# Shaping a nanobody against a bacterial nucleotidyl transferase domain protein

Target sequence: MDNYNQIYLAKIKEIILSIIDTKEYKVFLFGSRATKKFKRYSDVDIGLLGNKPVGNAYYKIINKIEESDIPYKVDIVDFALVDEQFKKIALEEIEIWNDPKYS

Starting nanobody sequence: QVQLQESGGGLVQAGGSLRLSCAASGSITSRSSMGWYRQAPGKQREFVAISAGSAKYYAGSVKGRFTISRDNAKNTVYLQMNSLEPEDTAVYYCNVGLDGTQYWGQGTQVTVSA

The two are predicted to dock like this:
């Protein structure tokens, strides 16, 4: 089971990083999968964080994921658009997939 | 512009339950944050619960008793409040973060009697 999860998480990561501007946006897993308290079929929550909203890349990512064979619901959240309290809490425990500082 | 209308408040005995609703007048996407804050008399507004995507976060004082949920098709966020205590008495405000702007409802009164 973990091998299947890792395969699909890697596929999600590959799709996102092929579309997002990796020099401008931090990309990270958050929510239950980042805290490792998820159930087998938990949604995958991906955060995108830059100085500006992601814009059209958001829809390109969603469309590419829907075209794929990924069996999970993948939620893409633009952290430029969320409440500051949500951002503070969610960022306490994340798994980084891309960091513009080191890319 | 987003306008928010809270409902479902009222008077309830300790141990009881209430369900708050907050309907948004604009299009709300799954990437927006929606949540609840509350303010008791003489106190500052405090965080209660918030969600974005499938992630949900709660203040420690309500964790296990309150549940936030949302229905994107109805542009509505809910707060199910169980095992209510007198200390939960407050005006509850809906909050939506959208496109970098925070929107607030006018509030709904919840009063929990001993």

The target was a bacterial polymerase nucleotidyl transferase domain-containing protein. Its site combined a hydrophobic patch (Phe30, Phe86, Ile89, Ala90), an acidic cluster (Asp43, Asp45, Asp75) and a short stretch from Leu81 to Asp83. All structures and effects on binding described here were a prediction model's presumably reasonable guesses, not measurements. Numbering runs sequentially along each chain and follows no antibody scheme.

The starting nanobody covered the hydrophobic patch with framework Phe47 and with Ile50, Ala52, Ala55 and Tyr57 of its second binding loop, CDR2, whose Ser54 reached the acidic cluster. Its CDR1 residues Arg31 and Ser33 met the Leu81 stretch, and its framework Tyr37 hydrogen-bonded to target Asp83. Each design was made from, and compared with, the best one so far, called the working design.

## CDR2 and its neighbouring loops

The first design changed serine 51 to glycine and glycine 53 to arginine. For binding, the pair was predicted to be strongly detrimental. Binder Ser51 had only grazed target Phe86, and Gly53 had lain lightly against target Asp45, Asp75 and Val77. The variant could not be placed reliably, so its contacts were unknown.

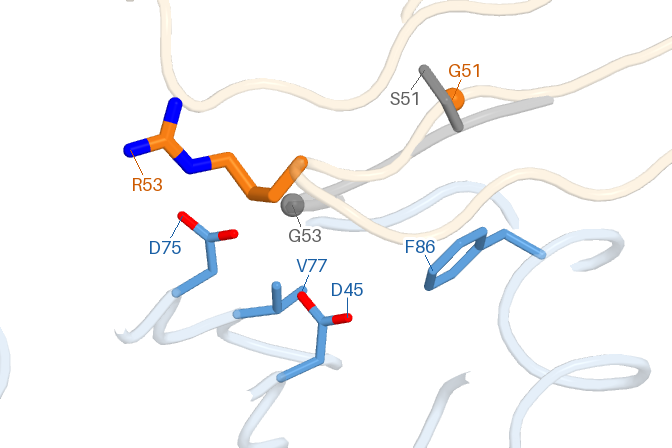
Serine 51 to glycine and glycine 53 to arginine, overlaid on the earlier pose, with old side chains gray, new ones orange, and target Asp45, Asp75, Val77 and Phe86 blue. Each close-up shows one of several predicted models, with close polar atoms joined by dashes; the text follows the consensus of the predictions, so the two can differ.

Changing serine 33 to tyrosine and glycine 53 to tyrosine was a predicted loss for binding. Binder Ser33 had rested against target Val82 and hydrogen-bonded to the Asp83 backbone. No dependable arrangement emerged with the tyrosines. Either ring may have been too large for a position previously filled by a small residue.

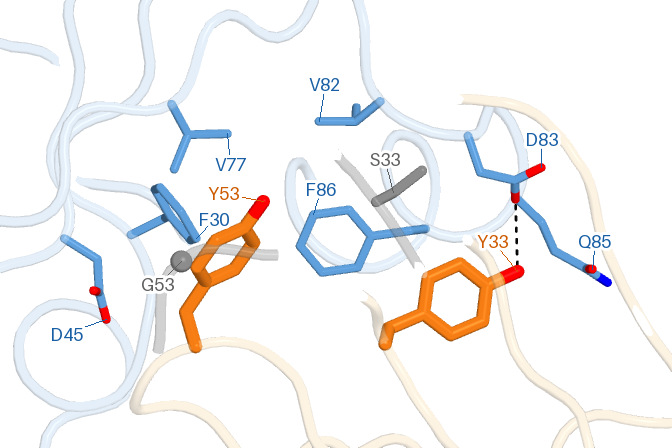
Serine 33 to tyrosine and glycine 53 to tyrosine, with target Phe30, Asp45, Val77, Val82, Asp83 and Phe86.

With isoleucine 50 to glycine and glycine 97 to methionine, the modelled interaction lost strength against the working design. Binder Ile50 had leaned on target Asp83 and Phe86, whereas Gly97 in CDR3 had scarcely reached target Leu81. Removing the isoleucine side chain plausibly left a gap, but the variant's placement was uncertain and neither mutation was isolated.

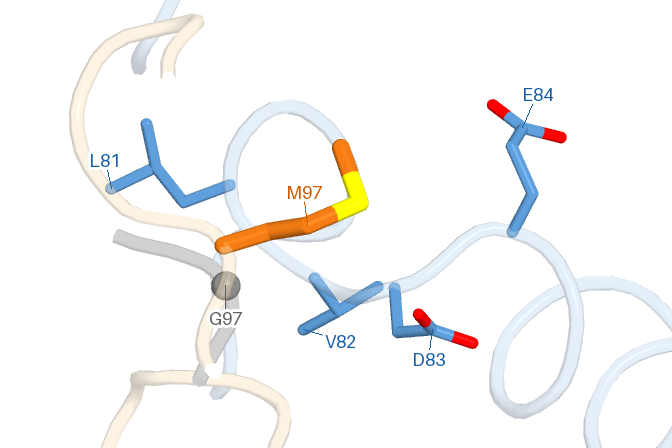
Glycine 97 to methionine, overlaid on the earlier pose beside target Leu81, Val82, Asp83 and Glu84.

For alanine 55 to glycine with glycine 100 to leucine, the computed verdict was strongly detrimental. Binder Ala55 had sat against target Phe30 and Phe86, while Gly100 had brushed target Ala80 and Leu81. No reliable complex resulted. Glycine at 55 would remove a methyl group and loosen the loop, although the leucine might also have interfered.

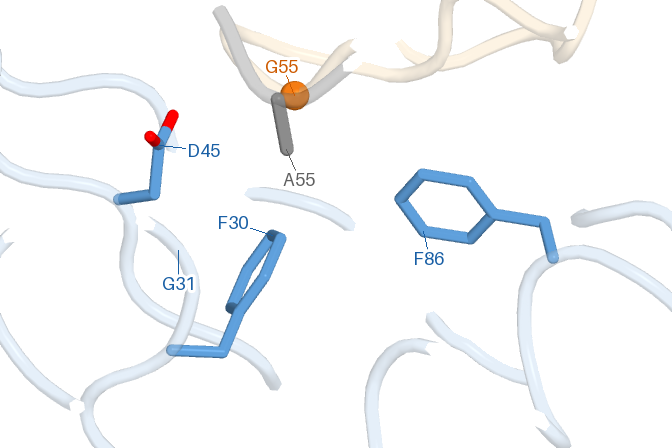
Alanine 55 to glycine, overlaid on the earlier pose near target Phe30, Gly31, Asp45 and Phe86.

## The Leu81 stretch and the hydrophobic patch

For binding, serine 33 to asparagine was predicted to be beneficial. Binder Asn33 kept the contact with target Val82 and hydrogen-bonded to Asp83, where serine had bonded to that residue's backbone. The longer amide may have offered a better-placed donor. Binder Ile50 also traded target Asp83 for Gln85 and Ile89, and binder Ala55 lost target Phe86. This became the working design.

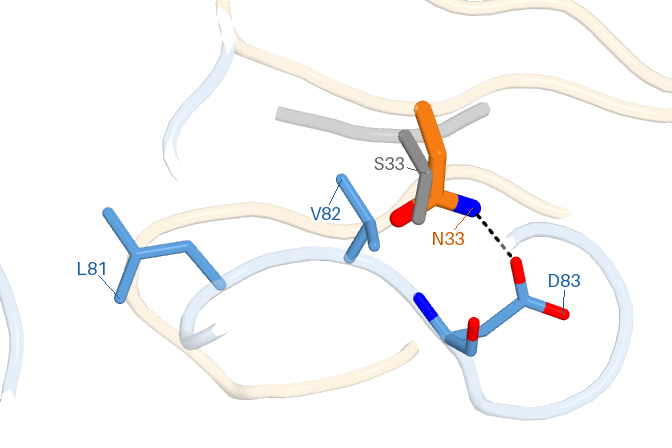
Serine 33 to asparagine beside target Leu81, Val82 and Asp83.

Changing tyrosine 57 to phenylalanine and glycine 97 to tyrosine was a predicted gain for binding. Binder Phe57 retained target Phe86, Ile89 and Ala90 and added Phe30 and Gly31, suggesting that a ring without a hydroxyl fitted the patch well. Binder Tyr97 covered target Leu81, Val82 and Asp83, where glycine had made no lasting contact.

Elsewhere, binder Arg31 gained a salt bridge to target Asp78, Ser54 a hydrogen bond to target Asp43, and Ala55 its former contact with target Phe86. Binder Tyr37, Ile50 and Ala52 lost target Asp83, Ile89 and Val77, respectively. Neither mutation could be credited alone, and both were carried forward.

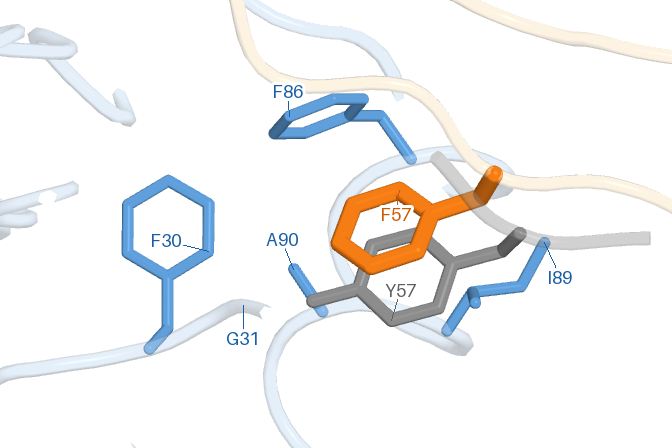
Tyrosine 57 to phenylalanine among target Phe30, Gly31, Phe86, Ile89 and Ala90.

## The acidic cluster

With serine 54 to arginine and asparagine 95 to serine, the modelled interaction lost much of its strength. Binder Ser54 had hydrogen-bonded to target Asp43 and Asp75, engaging the latter through its backbone too. The nanobody now shifted, leaving Arg54 only glancing contact with target Asp75, while Ser95 lost the faint contact that Asn95 had made with target Asp83.

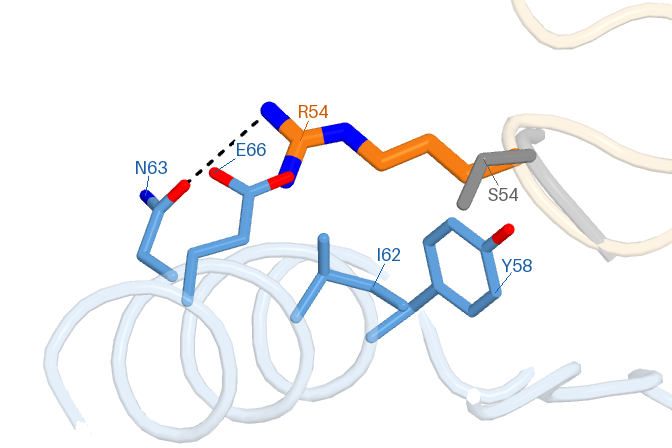
Serine 54 to arginine, with the old binder overlaid on the new pose near target Tyr58, Ile62, Asn63 and Glu66.

For serine 54 to arginine alone, the computed verdict was strongly detrimental. No trustworthy pose replaced the one in which serine bonded to target Asp43 and Asp75. Arginine ordinarily complements aspartate, but in this background opposite charge was apparently not enough to replace a compact set of hydrogen bonds.

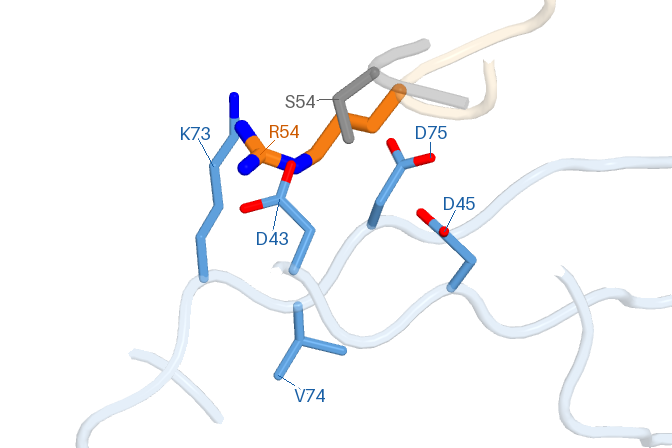
Serine 54 to arginine, overlaid on the earlier pose near target Asp43, Asp45, Lys73 and Asp75.

For binding, glycine 53 to aspartate with phenylalanine 57 to isoleucine was predicted to be highly detrimental. The variant's position was unresolved. Binder Gly53 had bordered target Asp75, so an aspartate there might have been repelled, while isoleucine might have covered less of the hydrophobic patch than the ring had.

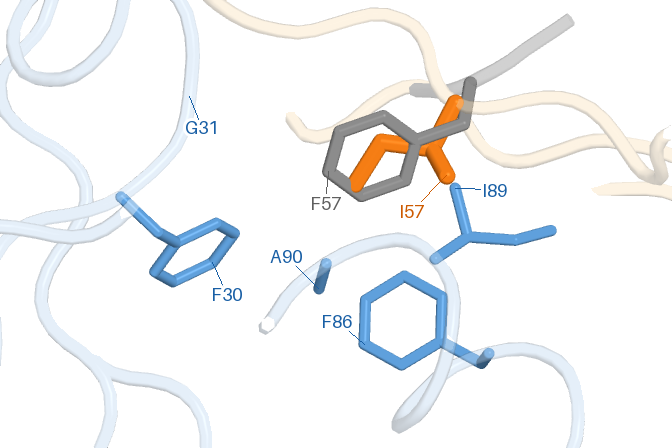
Phenylalanine 57 to isoleucine among target Phe30, Gly31, Phe86, Ile89 and Ala90.

## Around target Val82 and Phe86

Returning asparagine 33 to serine was predicted to be about binding-neutral. In this background both residues touched target Val82 and hydrogen-bonded to the Asp83 backbone, and serine added a backbone-to-backbone bond with target Leu81. Asparagine's earlier advantage was no longer evident with binder Phe57 and Tyr97 present, but the working design kept Asn33.

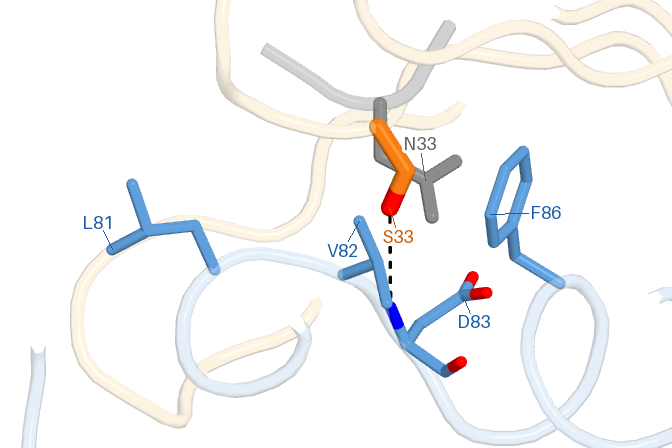
Asparagine 33 to serine beside target Leu81, Val82, Asp83 and Phe86.

With isoleucine 50 to leucine and tyrosine 97 to arginine, the modelled interaction was far weaker than that of the working design. Binder Ile50 had fitted against target Gln85 and Phe86, and Tyr97 along the Leu81 stretch. Altered branching or the missing ring could have spoiled this packing, but there was no reliable structure to distinguish them.

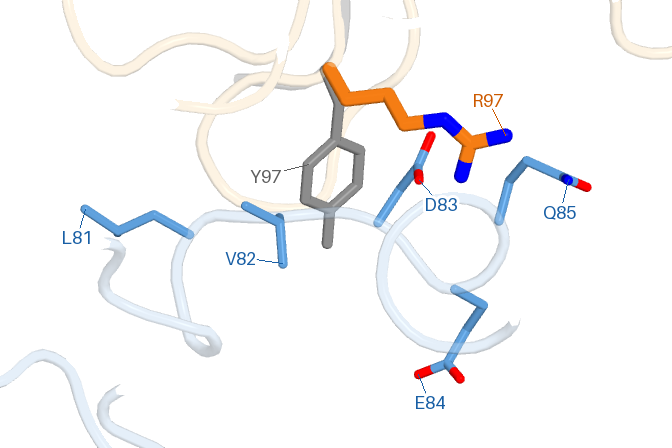
Tyrosine 97 to arginine, overlaid on the earlier pose along target Leu81 through Gln85.

For phenylalanine 57 to glutamine, the computed verdict was strongly detrimental. The ring had contacted target Phe30, Gly31, Phe86, Ile89 and Ala90, and without it the nanobody found no convincing position. This single mutation suggested that a flexible, polar amide was a poor substitute for an aromatic face on so nonpolar a surface.

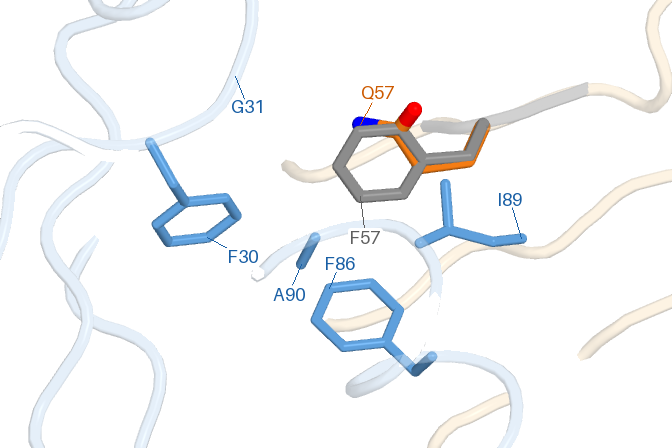
Phenylalanine 57 to glutamine, overlaid on the earlier pose among target Phe30, Phe86, Ile89 and Ala90.

For binding, arginine 31 to tyrosine with phenylalanine 57 to tryptophan was predicted to be highly detrimental. Binder Arg31 had lain against target Tyr58 and Leu81 and formed a salt bridge with Asp78, which tyrosine could not reproduce. Tryptophan may also have been too bulky for the patch. With the placement uncertain, either explanation remained possible.

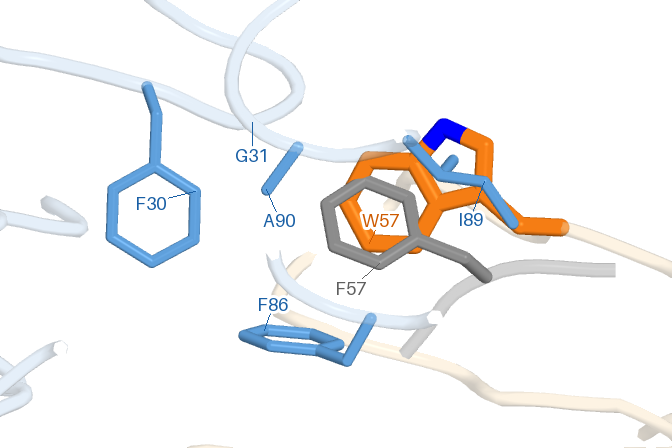
Phenylalanine 57 to tryptophan among target Phe30, Gly31, Phe86, Ile89 and Ala90.

Changing isoleucine 50 to leucine and serine 54 to tyrosine was a large predicted loss for binding. No clear binding mode emerged. Tyrosine carries its hydroxyl much farther out than serine and probably could not recreate the bonds to target Asp43 and Asp75. Leucine at binder position 50 had now appeared in two unfavorable pairs, though never alone.

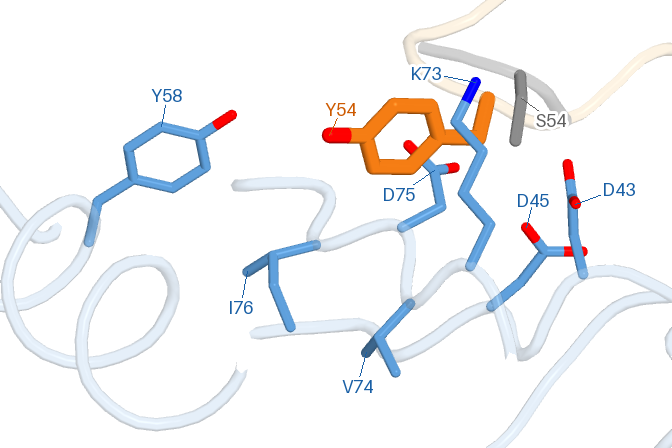
Serine 54 to tyrosine, overlaid on the earlier pose near target Asp43, Asp45, Tyr58, Lys73 and Asp75.

## CDR3 beside target Asp83

With tyrosine 97 to glutamate, the modelled interaction lost a great deal of strength. The ring had covered target Leu81, Val82 and Asp83, and the variant could not be positioned with any certainty. Glutamate offered less packing surface and would have brought negative charge near target Asp83, both plausible costs.

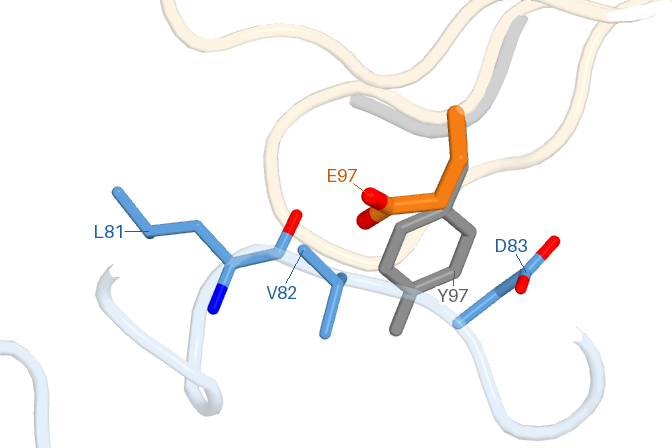
Tyrosine 97 to glutamate, overlaid on the earlier pose beside target Leu81, Val82 and Asp83.

For phenylalanine 57 to tyrosine with tyrosine 97 to aspartate, the computed verdict was strongly detrimental. The new contacts could not be established. Binder Tyr57 had occupied the hydrophobic patch in the starting design, whereas Asp97 resembled the glutamate just tried, so the acidic substitution seemed the likelier cause.

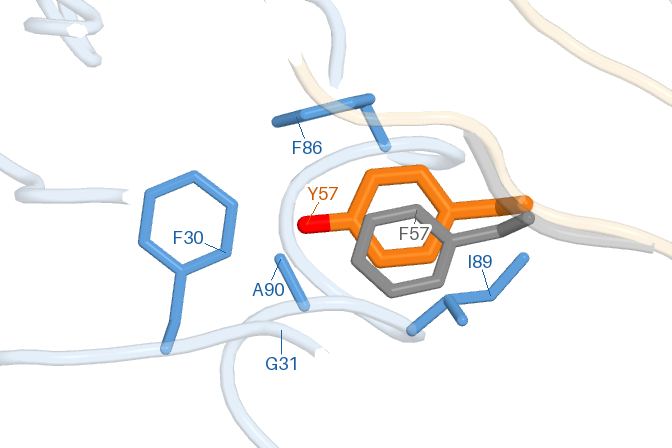
Phenylalanine 57 to tyrosine, overlaid on the earlier pose among target Phe30, Phe86, Ile89 and Ala90.

## CDR1 and the middle of CDR2

For binding, asparagine 33 to serine with serine 54 to arginine was predicted to be beneficial. Binder Ser33 kept the contacts with target Val82 and Asp83 and added a backbone bond to Leu81. Binder Arg54 lay along target Asp43, Lys73 and Asp75, exchanging serine's side-chain hydrogen bonds for a salt bridge to Asp43. Its backbone still bonded to target Asp75, and the nearby like charge of Lys73 was tolerated.

Separately, these mutations had been about neutral and strongly detrimental, respectively, so their predicted effects were not additive. Ser33 may have seated the nanobody in a way that accommodated arginine, although the contacts did not establish how. Both entered the working design.

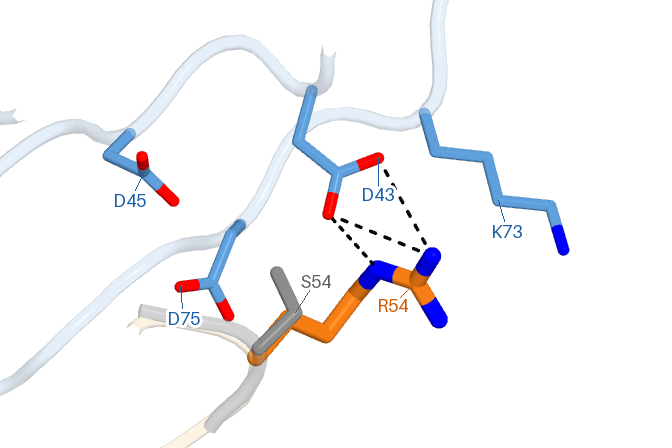
Serine 54 to arginine among target Asp43, Asp45, Lys73 and Asp75.

Changing serine 51 to tyrosine was a large predicted loss for binding. Serine had only skimmed target Phe86, and tyrosine made no persistent target contact. The nanobody shifted, and its Arg31 lost target Tyr58, Asp78 and Leu81. New hydrogen bonds from binder Ser33 and Tyr37, and a salt bridge from Arg54 to target Glu66, did not compensate. The ring probably acted indirectly, by disturbing the loop.

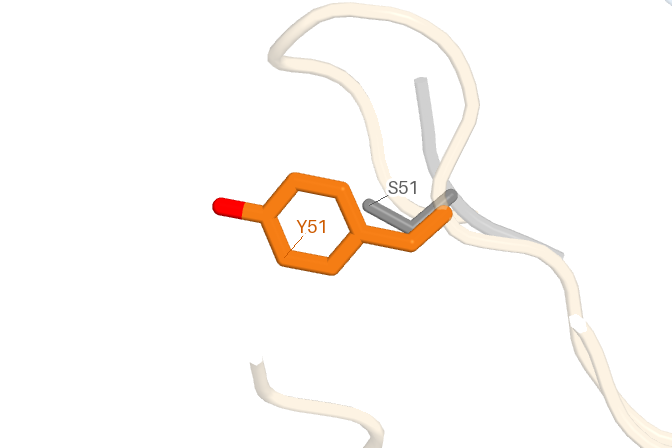
Serine 51 to tyrosine, with the old binder overlaid on the new pose and no target residue near enough to draw.

With alanine 52 to methionine, the modelled interaction fell far below the working design in strength. Binder Ala52 had nestled against target Phe86, and the variant had no well-defined placement. Although methionine is also hydrophobic, it was probably too long for a space that suited a methyl group.

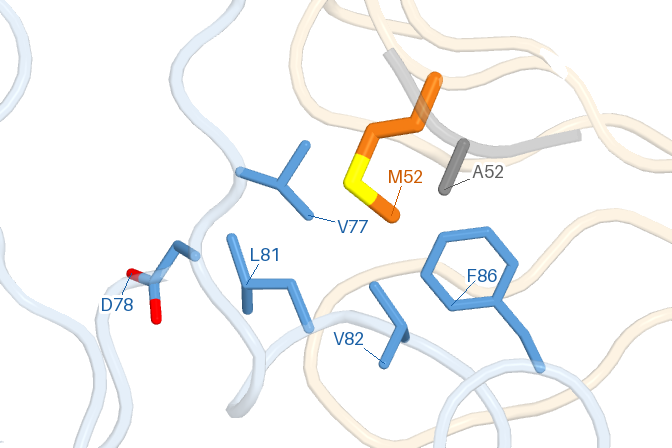
Alanine 52 to methionine near target Val77, Asp78, Leu81, Val82 and Phe86.

## The interface as a whole

The best design differed from the start by serine 54 to arginine, tyrosine 57 to phenylalanine and glycine 97 to tyrosine, with serine restored at position 33. It was predicted to bind far better than the starting nanobody, and its interface was modelled with confidence.

Final nanobody sequence: QVQLQESGGGLVQAGGSLRLSCAASGSITSRSSMGWYRQAPGKQREFVAISAGRAKFYAGSVKGRFTISRDNAKNTVYLQMNSLEPEDTAVYYCNVYLDGTQYWGQGTQVTVSA

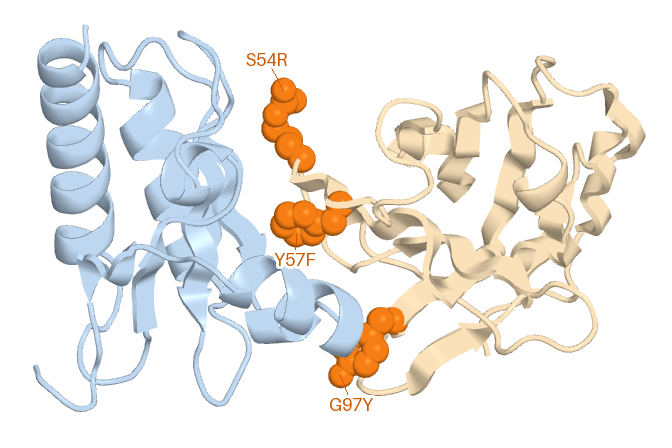
The final complex, with the target pale blue, the binder pale orange and the side chains changed from the start as orange spheres.

The predictions favored a binder with two aromatic anchors: Phe57 on target Phe30, Phe86, Ile89 and Ala90, and Tyr97 across target Leu81, Val82 and Asp83. Binder Phe47 and Ile50 extended the hydrophobic packing, while small side chains at 52 and 55 fitted against target Phe86. Around this core, the favored polar contacts were salt bridges from binder Arg31 to target Asp78 and from binder Arg54 to target Asp43, with hydrogen bonds from binder Ser33 and Gln102 to the Leu81 stretch. Arginine at 54 was favored only alongside Ser33; with Asn33, serine was preferred there.

The clearest things to avoid in the binder, according to the predictions, were polar glutamine at 57, negative charge at 97, and bulk at 51 or 52. Keeping Arg31, Ile50, Gly53 and Ala55 also appeared prudent, although that evidence came only from paired mutations.